User: I have an antibody Fv and a target, a transcriptional regulator from Pseudomonadota (possibly just one domain of it).
Target: MLTRLLQRLTGERQAEAPKTAATETYKGFTIHAAPRKDDDGWRVAGRIERETDAGTQSHEFIRADAFPDQDAAVTVTLRKAQQMIDQLGPRVFDQTR
Starting design, HC then LC: VH: EVQLVESGPGLVKPSETLSLTCTVSRFSNLFYKWTWIRQPPGKGLEWIGGIDPFVGPYYSSWAKSRVTISVDTSKNQFSLKLSSVTAADTAVYYCARRRDSIDKVTDIIDLWGQGTLVTVSS VL: DIQMTQSPSSLSASVGDRVTITCQSIKSSSLNSIGWYQQKPGKAPKLLIYEASSLESGVPSRFSGSGSGTDFTLTISSLQPEDFATYYCAGLGALGNLYTFGQGTKVEIK

Predicted complex (target, then binder):
Amino acid sequence: MLTRLLQRLTGERQAEAPKTAATETYKGFTIHAAPRKDDDGWRVAGRIERETDAGTQSHEFIRADAFPDQDAAVTVTLRKAQQMIDQLGPRVFDQTR
Amino acid sequence: EVQLVESGPGLVKPSETLSLTCTVSRFSNLFYKWTWIRQPPGKGLEWIGGIDPFVGPYYSSWAKSRVTISVDTSKNQFSLKLSSVTAADTAVYYCARRRDSIDKVTDIIDLWGQGTLVTVSS
Amino acid sequence: DIQMTQSPSSLSASVGDRVTITCQSIKSSSLNSIGWYQQKPGKAPKLLIYEASSLESGVPSRFSGSGSGTDFTLTISSLQPEDFATYYCAGLGALGNLYTFGQGTKVEIK
């Protein structure tokens, strides 16, 4: 609820969906870094995906961290996603809010 | 149950370096940032800075020139060094945990140490 | 650094009174990332409210938070003897990694 509401609020002045700024494969997962521009700078945000025989599993995330530089936000997004994968593995798709 | 305990000298001489350590009973780098706050006697809370184990330290604007914050995850500790102290640095120093949930946009201080008084005096 | 200004700096109230404390930031936060903390003498602060209006677990329901943008309010609907304390608002600084406290509001028994 809050994550999706925040994404709508931060994108209010733009009709277009945020775009992936970088993609990385990590330990069989795909990380999509998609920082969001808002009044505080570039917000750390992204998506972790894994391909299975049954389809694609996906987990979206957004954080309080923001940076004036988009490349910095991308770097932190990738690092935080890698840590989630390292600590949770496939359970990253079981995470609840 | 997670606990934070500040340790270090309670008396520091002017011009020297104040050095404190926070020991955390259960250290987790995921979903948390670690921070230092101080409170001069009879005055309000003042945020010093903190550390995200994956991003590095961050400081208030006044702290940048004199403060170093670091973390040692193998010892479940993070630390504060404040250089060139004066009487104005006399305060109760708190270590604290900032909740940094990947799925939440709000970042709050949800757990505090009991605090330790550091007096700067000759 | 972003300043957080609380009002009033102190107040006197009786048990049962409704108490309102305000917090104003210079910069609007799109995240509504204001927290409210209670501190009793000789003790560490305790979180009451997060995200401007969400009640932290274990905090009595007489505490509530409201507001958005630059203006936020903490309300105690019926003041209890254990509520005499100093209250701080706090929020994220310029880049979300930074933090700033208001100067505090002391609530005293009348």
């Amino acid at each position: 609820m809050l994550t999706r509401l925040l994404q709508r609020l931060t994108g209010e002045r733009q009709a277009e969906a945020p775009k992936t700024a970088a993609t990385e494969t990590y330990k069989g997962f795909t990380i999509h870094a998609a920082p969001r521009k808002d009044d505080d700078g570039w917000r750390v945000a992204g998506r972790i995906e894994r391909e299975t025989d049954a389809g694609t599993q996906s987990h979206e995330f957004i954080r309080a961290d923001a940076f004036p530089d988009q490349d910095a936000a991308v770097t932190v997004t990738l690092r935080k996603a890698q840590q989630m994968i390292d600590q949770l593995g496939p359970r990253v798709f079981d995470q609840t809010r | 149950e997670v606990q934070l305990v500040e340790s270090g000298p309670g008396l520091v001489k002017p011009s020297e370096t104040l050095s404190l350590t926070c020991t955390v009973s259960r250290f987790s780098n995921l979903f948390y940032k670690w921070t230092w706050i101080r409170q001069p006697p009879g005055k309000g809370l003042e945020w010093i800075g903190g550390i995200d184990p994956f991003v590095g330290p961050y400081y208030s604007s006044w702290a940048k020139s004199r403060v170093t914050i670091s973390v040692d995850t193998s010892k479940n500790q993070f630390s504060l060094k404040l250089s060139s102290v004066t009487a104005a640095d006399t305060a109760v120093y708190y270590c604290a945990r900032r909740r940094d949930s990947i799925d939440k946009v709000t970042d709050i201080i949800d757990l505090w140490g009991q605090g330790t008084l550091v007096t700067v005096s000759s | 650094d972003i300043q957080m200004t609380q009002s009033p700096s102190s107040l006197s109230a009786s048990v049962g009174d409704r108490v309102t404390i305000t917090c104003q930031s210079i910069k609007s936060s799109s995240l509504n990332s204001i927290g409210w903390y209670q501190q009793k003498p000789g003790k560490a602060p305790k979180l009451l409210i997060y995200e401007a209006s969400s009640l932290e677990s274990g905090v009595p329901s007489r505490f509530s938070g409201s507001g958005s943008g630059t203006d936020f309010t903490l309300t105690i609907s019926s003041l209890q003897p254990e509520d005499f304390a100093t209250y701080y608002c706090a929020g994220l600084g310029a880049l979300g990694n930074l933090y700033t406290f208001g100067q505090g509001t002391k609530v005293e028994i009348k």
How does this design sit on the target?

Reply: Residues are numbered sequentially along each chain. In the model, HC does most of the work. In CDR-H1, HC Leu30 packs against target Gln83 and Gln87, and HC Lys33 forms a salt bridge with target Asp65. In CDR-H2, HC Asp52 pairs with target Lys80 but lies near the like-charged Asp65, HC Phe54 covers Gln83, and HC Val55 covers Phe67 and Val76. In CDR-H3, HC Asp100 pairs with target Arg63, HC Asp103 with Arg97, and HC Ile102 and Val105 rest on Met84 and Ile62. LC adds Leu31 against target Arg43, and Leu95 against Pro68 with a backbone-to-backbone hydrogen bond to Ala66. The structures here are predicted, and each binding verdict is computed from how those predicted interfaces score; nothing is measured. This design is the current lead until a mutation betters it.

User: Start with CDR-L1: tyrosine in place of LC Ser33, which makes no steady contact with the target. Is predicted binding diminished?

Reply: No, it is predicted to be undiminished, about level with the lead, which stays as it is. Tyr33 finds no steady contact either, and LC Leu95 loses its backbone bond to target Ala66. The position probably lies out of reach, so side-chain size matters little.

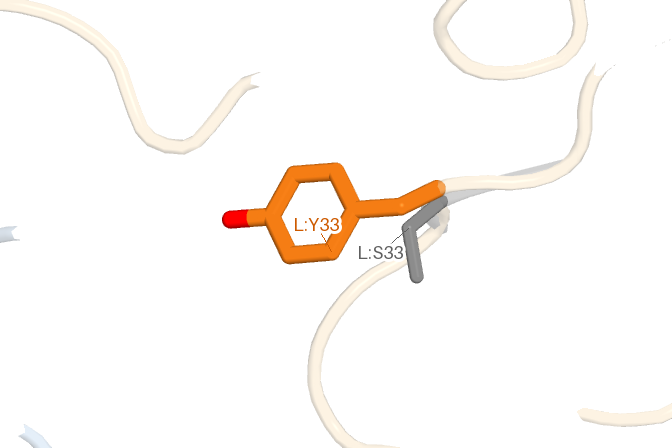
Tyrosine (orange) in place of LC Ser33 (gray), with no target residue (blue) close enough to be drawn. These views use one predicted model apiece and draw its polar contacts as dashes; some don't hold up in repeat predictions, and the text doesn't count them.

User: Now three mutations together: glycine in place of HC Asp52, leucine in place of HC Ile102, and glycine in place of LC Glu51. Asp52 pairs with target Lys80 near Asp65, Ile102 packs on Met84, and Glu51 touches nothing steadily. What is the expected outcome relative to the current lead?

Reply: Likely impaired, by prediction, so the lead is kept. The model no longer places these residues with confidence. Glycine cannot supply the negative charge that faced Lys80, which may contribute, but the three changes can't be separated.

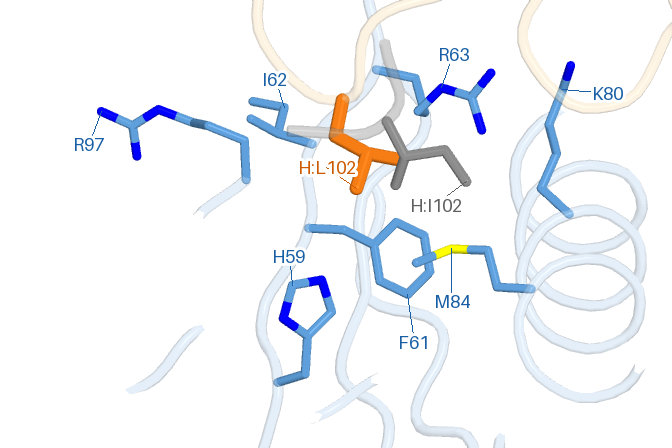
Leucine in place of HC Ile102, with target residues including Ile62, Arg63 and Met84.

User: Consider glutamate in place of HC Asp100, in CDR-H3. The aspartate has a salt bridge with target Arg63 and sits close to the like-charged Asp65. Is this likely to strengthen binding?

Reply: Yes, likely, according to the prediction, and this design becomes the current lead. Glu100 keeps the Arg63 salt bridge, packs on that arginine, and adds a salt bridge with Lys80; HC Val105 also gains packing on Arg43. The same charge on a longer side chain probably lets one residue serve both bases, though Asp65 is still nearby.

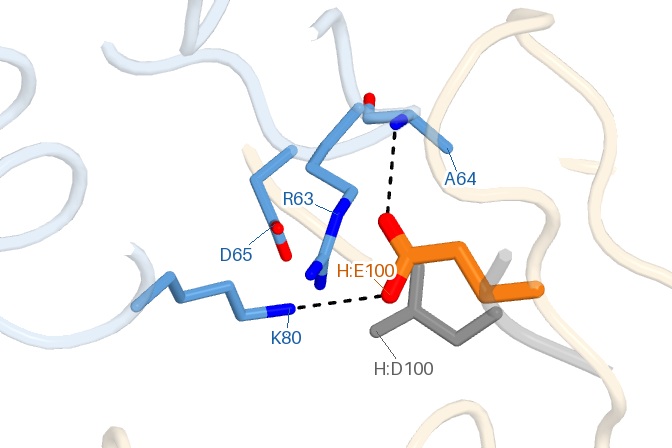
Glutamate in place of HC Asp100, with target Arg63, Ala64, Asp65 and Lys80.

User: In CDR-L3, LC Leu92 packs on target Ala64. What would you expect from alanine in place of Leu92?

Reply: Expect weaker binding, as modelled; the lead is unchanged. The alanine has no confidently placed contact. Its smaller side chain probably offers Ala64 too little nonpolar surface.

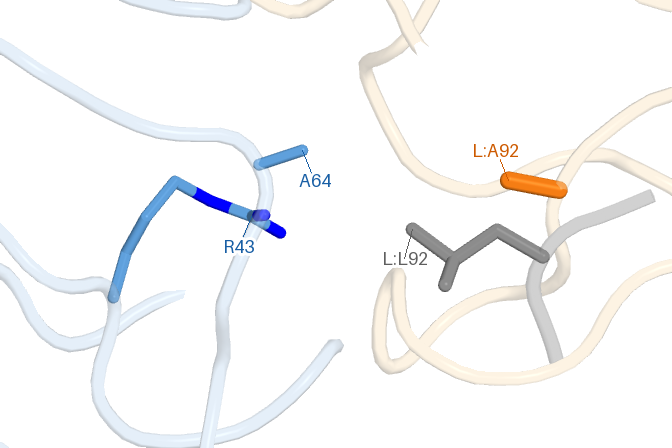
Alanine in place of LC Leu92, with target Arg43 and Ala64.

User: Another trio: proline in place of HC Ile102, arginine in place of LC Gly96, and serine in place of LC Asn97. Ile102 now has a backbone-to-backbone hydrogen bond with target Ile62, Gly96 grazes residues 64 to 66, and Asn97 packs on Asp65. Is the design predicted to improve on the current lead?

Reply: No, it comes out roughly equal in the prediction and isn't carried forward. Pro102 retains the backbone bond, Arg96 finds nothing steady, and Ser97 hydrogen-bonds to Asp65. HC Asn29 gains a backbone hydrogen bond to Gln83. Keeping the main contacts may explain the level result, but opposing effects could be hidden in the mix.

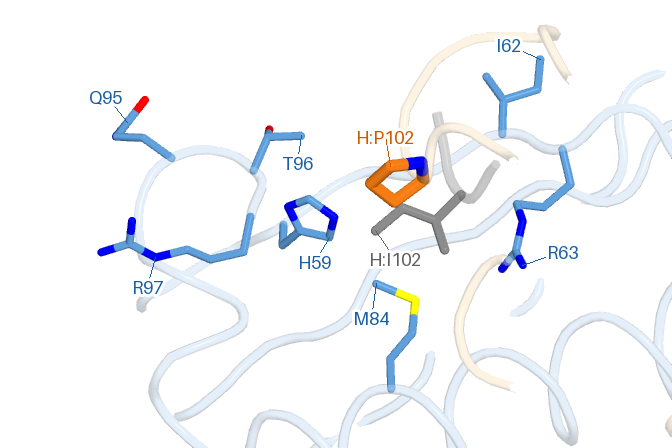
Proline in place of HC Ile102, with target residues including Ile62, Arg63 and Met84.

User: Back to LC Leu92 on target Ala64, this time with phenylalanine in its place. Does the design bind more tightly or more loosely than the lead?

Reply: Neither; it is predicted to bind about as well, and Leu92 remains. Phe92 packs on the same alanine. Either large nonpolar side chain seems to cover this spot.

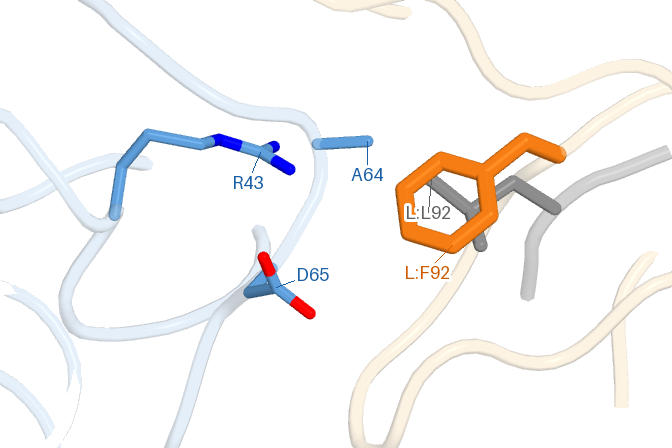
Phenylalanine in place of LC Leu92, with target Arg43, Ala64 and Asp65.

User: HC Val105, in CDR-H3, packs on target Arg43, Ile62 and Ala64. With proline in place of Val105, is predicted binding diminished?

Reply: No, it is predicted to be enhanced, and the proline design takes over as the lead. Yet Pro105 packs only on Ile62, and LC Leu95 loses its packing on Pro68. The contacts don't explain the gain.

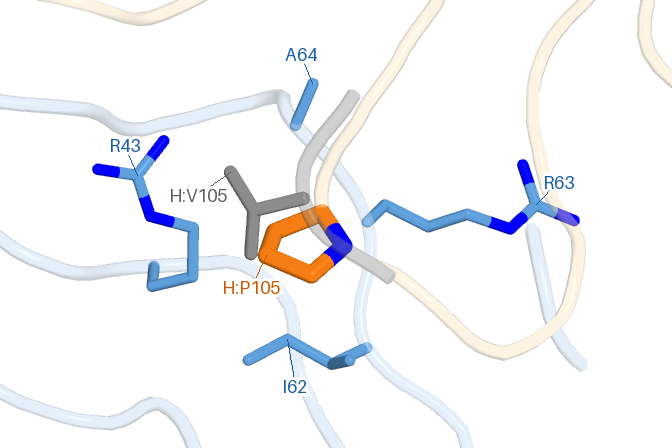
Proline in place of HC Val105, with target Arg43, Ile62, Arg63 and Ala64.

User: In CDR-H2, HC Phe54 packs on target Gln83, while its backbone hydrogen-bonds to Arg79. What is the expected outcome of leucine in place of Phe54?

Reply: Likely improved over the lead, by prediction, so Leu54 is carried forward. The backbone bond stays, and the side chain now packs on Arg79, Lys80 and Gln83, while HC Leu30 gains Leu88. The smaller, nonaromatic side chain probably fits better against this helix.

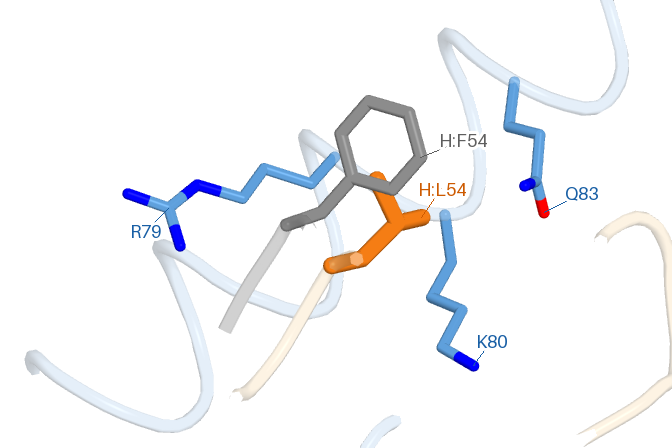
Leucine in place of HC Phe54, with target Arg79, Lys80 and Gln83.

User: Three in HC: isoleucine in place of Phe31, tyrosine in place of Ser101, and valine in place of Ile102. Phe31 packs on target Arg63 and Met84, Ser101 grazes Ile62 and Arg63, and Ile102 packs on Gln95. Is this likely to strengthen binding?

Reply: No, it probably weakens it, the prediction says, and the lead stands. Ile31 has no steady contact, and Tyr101 still only grazes. Val102 bonds backbone to backbone with Ile62 and packs on Arg63 and Met84. Losing the aromatic ring at 31 may hurt, but the mutations came together.

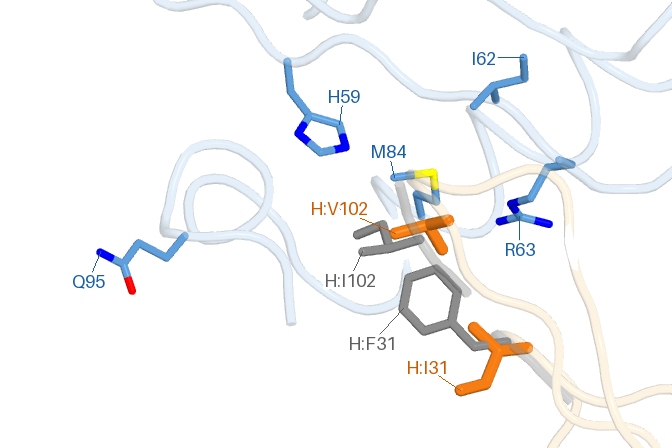
Isoleucine in place of HC Phe31 and valine in place of HC Ile102, with target residues including Arg63, Met84 and Gln95.

User: Now tyrosine in place of HC Phe31, serine in place of HC Thr106, and serine in place of LC Ala94. Phe31 packs on target Arg63 and Met84, Thr106 grazes Ala64, and Ala94 packs on Asp40 with a backbone hydrogen bond to Arg43. What would you expect?

Reply: Expect stronger binding, probably, on the computed evidence; all three are carried forward. Tyr31 still packs on Arg63 and adds a hydrogen bond to Gln95. Ser106 and Ser94 only graze the target. An aromatic ring with a polar group plausibly suits this mixed surface, but credit can't be assigned within the set.

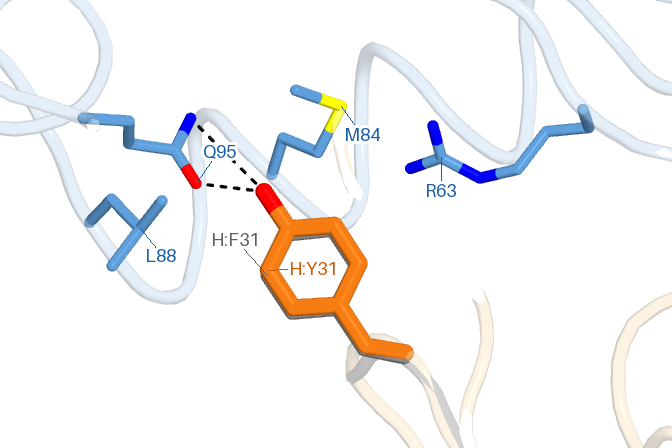
Tyrosine in place of HC Phe31, with target Arg63, Met84, Leu88 and Gln95.

User: Take that Tyr31, on target Arg63 and hydrogen-bonded to Gln95, and put leucine in its place. Is the design predicted to improve on the current lead?

Reply: No, it is a predicted step backward, so Tyr31 stays. Leu31 merely grazes Arg63, Gln83 and Met84, and HC Glu100 loses its packing on Arg63. Leucine has neither the ring nor the polar group, a likely reason, since this is the only mutation.

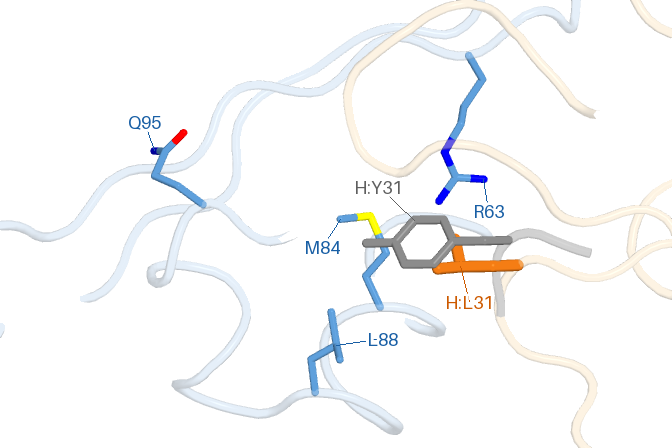
Leucine in place of HC Tyr31, with target Arg63, Met84, Leu88 and Gln95.

User: Next, asparagine in place of HC Ile102, arginine in place of LC Leu95, and phenylalanine in place of LC Asn97. Ile102 now only grazes the target, Leu95 packs on Asp40 and Ala66 with a backbone-to-backbone bond to Ala66, and Asn97 has no steady contact. Is binding tighter or looser?

Reply: Tighter than the current lead, by prediction, and this design replaces it. Asn102 hydrogen-bonds to His59 and Arg63 and bonds backbone to backbone with Ile62. Arg95 hydrogen-bonds to the backbone of Asp40, keeps the Ala66 bond, and packs on Ala66 and Pro68. Phe97 packs on Asp65 and Phe67. New polar and aromatic contacts probably help, with their shares unknown.

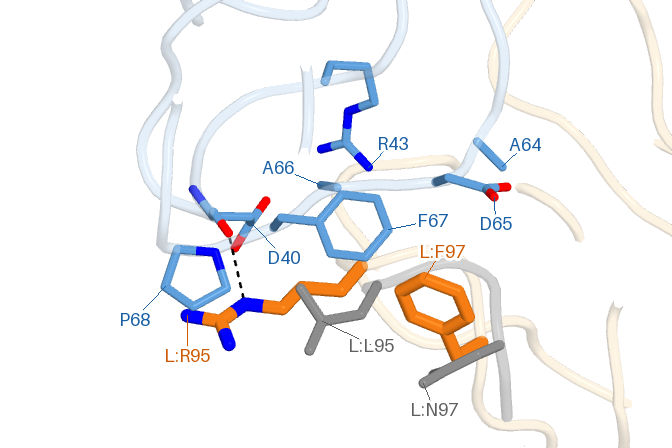
Arginine in place of LC Leu95 and phenylalanine in place of LC Asn97, with target residues including Asp40, Ala66 and Phe67.

User: Try leucine in place of HC Asn102, proline in place of HC Ser106, and leucine in place of LC Phe97. Asn102 has the bonds just described, Ser106 grazes target Ala64, and Phe97 packs on Asp65 and Phe67. Is predicted binding diminished?

Reply: Yes, greatly diminished in the prediction, and the lead is retained. Leu102 and Leu97 only graze the target, and Pro106 touches nothing steadily. Leucine's side chain can't hydrogen-bond as asparagine's did, a probable part of the loss, though the mutations aren't separated.

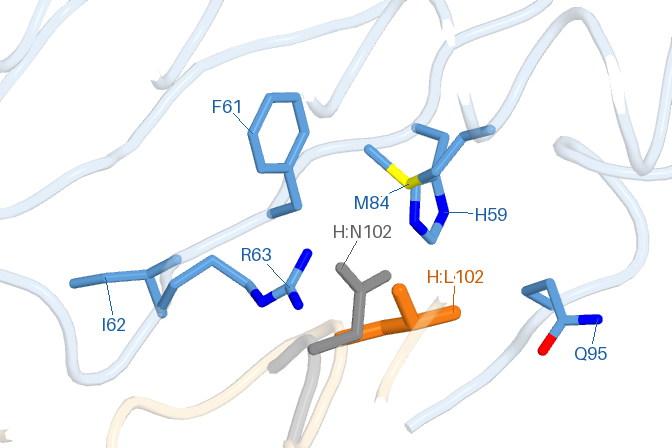
Leucine in place of HC Asn102, with target residues including His59, Ile62 and Arg63.

User: What is the expected outcome of leucine in place of LC Arg95 alone? The arginine hydrogen-bonds to the backbone of target Asp40, packs on Ala66 and Pro68, and shares a backbone bond with Ala66.

Reply: Likely comparable to the lead, as computed, so Arg95 remains. Leu95 packs on Asp40 and Ala66 and keeps the backbone bond. That shared bond may matter more here than the side chain's charge.

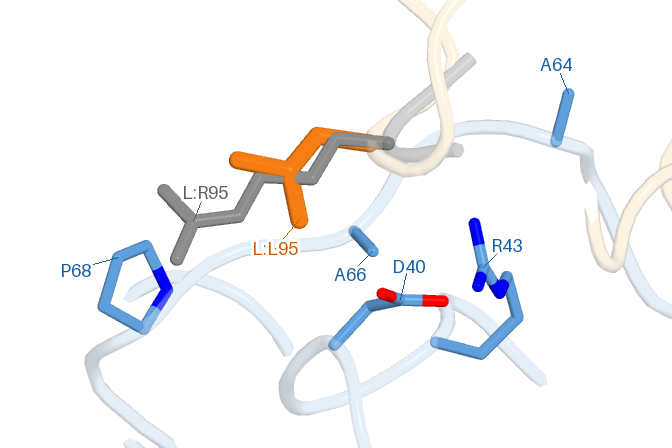
Leucine in place of LC Arg95, with target residues including Asp40, Ala66 and Pro68.

User: Another set: methionine in place of HC Asp103, aspartate in place of HC Pro105, and glutamate in place of LC Leu31. Asp103 grazes target Ile62, Pro105 packs on Ala64, and Leu31 grazes Arg43. Is this likely to strengthen binding?

Reply: No, it is probably neutral, the prediction suggests, and the lead holds. Met103 only grazes, while Asp105 and Glu31 touch nothing steadily. HC Asn102 trades its His59 bond for bonds to the backbones of Ile62 and Thr96, and HC Tyr31 swaps its Arg63 packing for a bond to the backbone of Arg97. These gains may offset the losses.

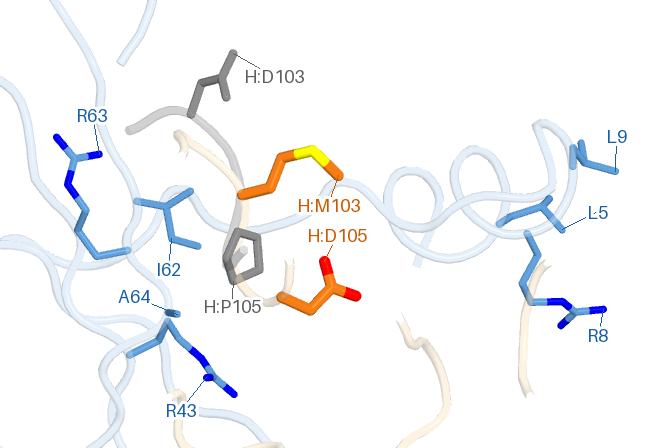
Methionine in place of HC Asp103 and aspartate in place of HC Pro105, with target residues including Arg43, Ile62 and Ala64.

User: HC Ser101 just grazes target Ile62 and Arg63. What would you expect from glycine in its place?

Reply: Expect roughly unchanged predicted binding; the lead stays. Gly101 grazes the same two residues, so the serine side chain probably contributes little.

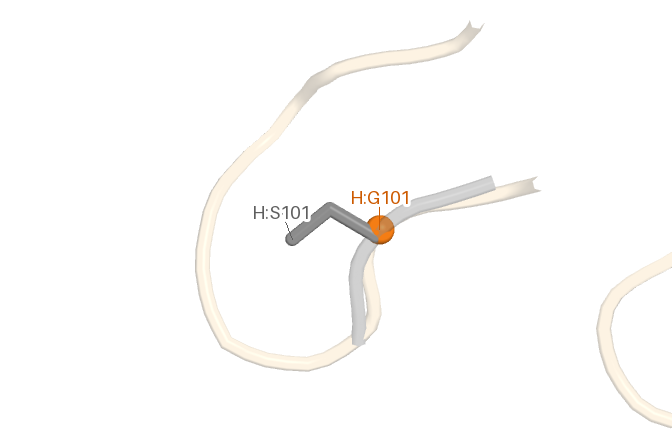
Glycine in place of HC Ser101, with no target residue close enough to be drawn.

User: Now glycine in place of HC Ser28, leucine in place of HC Asp52, and asparagine in place of LC Arg95. Ser28 grazes target Gln87, Asp52 pairs with Lys80 near Asp65, and Arg95 has its contacts with Asp40, Ala66 and Pro68. Is the design predicted to improve on the lead?

Reply: No, it is a large step backward in the prediction, and it is set aside. The whole pose shifts. Leu52 only grazes Phe67 and Val76, Asn95 keeps the Ala66 backbone bond, and HC Leu30 loses Gln83 and Met84. Removing the negative charge opposite Lys80 is a plausible contributor, not a proven one.

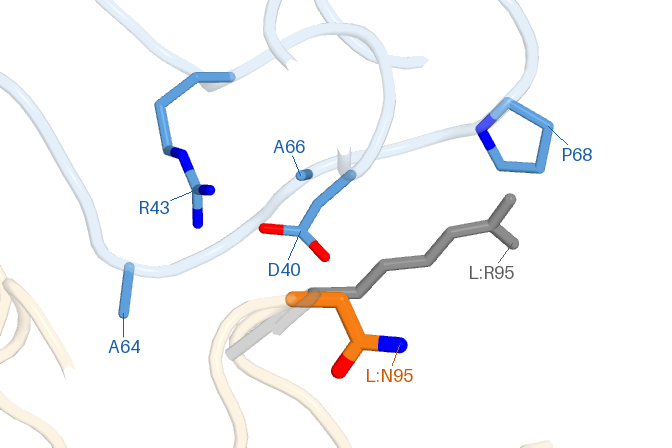
Asparagine in place of LC Arg95, with target residues including Asp40, Ala66 and Pro68.

User: LC Ser94 hydrogen-bonds to target Asp40, packs on it, and has a backbone hydrogen bond to Arg43. With lysine in place of Ser94, is binding tighter or looser?

Reply: Neither; it is predicted to bind about as well, and Ser94 is kept. Lys94 holds the packing and the backbone bond but loses the hydrogen bond to Asp40. The contacts that survive may be enough.

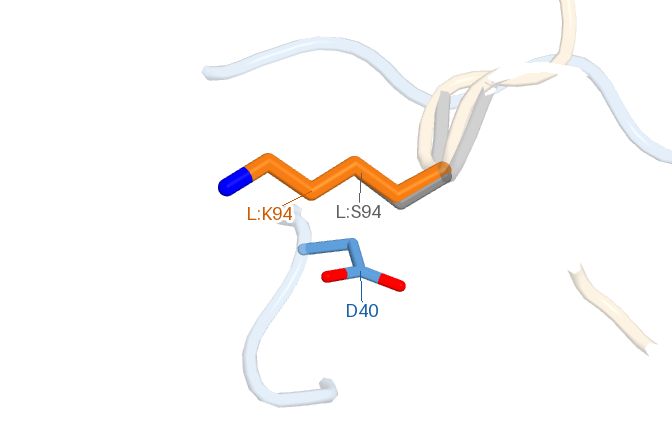
Lysine in place of LC Ser94, with target Asp40.

User: Which design is best overall, then?

Reply: The one that brought in HC Asn102, LC Arg95 and LC Phe97, on top of HC Glu100, Pro105, Leu54, Tyr31 and Ser106 and LC Ser94. It is predicted to bind far better than the starting design.
Final design, HC then LC: VH: EVQLVESGPGLVKPSETLSLTCTVSRFSNLYYKWTWIRQPPGKGLEWIGGIDPLVGPYYSSWAKSRVTISVDTSKNQFSLKLSSVTAADTAVYYCARRRESNDKPSDIIDLWGQGTLVTVSS VL: DIQMTQSPSSLSASVGDRVTITCQSIKSSSLNSIGWYQQKPGKAPKLLIYEASSLESGVPSRFSGSGSGTDFTLTISSLQPEDFATYYCAGLGSRGFLYTFGQGTKVEIK

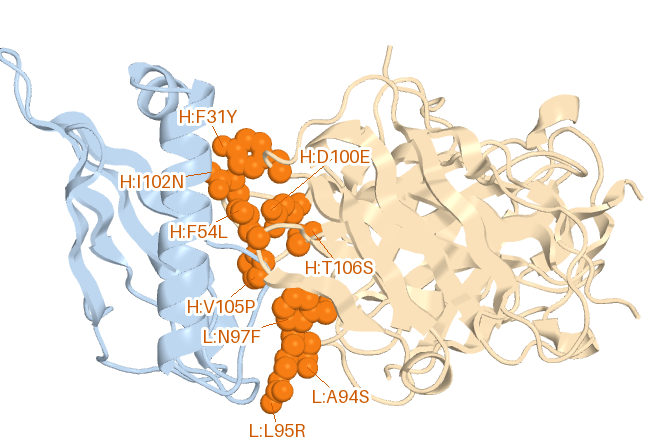
The whole final complex, with the target in pale blue, the binder in pale orange, and side chains that differ from the start as orange spheres.

User: So what does this target want from a binder?

Reply: The predictions favor acids facing its basic patch. At HC 100, glutamate beats aspartate by reaching both Arg63 and Lys80. At HC 52, aspartate is worth keeping: both designs without it fall, though other mutations came along.

Along the helix, HC 54 prefers leucine to phenylalanine. HC 31 favors tyrosine over leucine near Arg63 and Gln95; isoleucine appeared only in a weaker set. HC 105 gains from proline over valine for unclear reasons, and aspartate there is tolerated within a neutral set.

HC 102 seems to suit asparagine, which can hydrogen-bond to His59 and Arg63. Leucine there appears twice in weaker sets and valine once, while proline was neutral in another, always with other mutations.

On LC, position 92 needs a large nonpolar side chain: leucine and phenylalanine serve equally, alanine doesn't. Position 95 accepts arginine or leucine, and phenylalanine at 97 looks useful, though never tested alone. LC 33, LC 94 and HC 101 gave level results when changed singly, so they offer little leverage.

What to avoid, then, is shrinking LC 92, giving up the ring at HC 31, or stripping the negative charge that faces Lys80. All of this is what the models favor; whether any of these designs truly binds is unknown.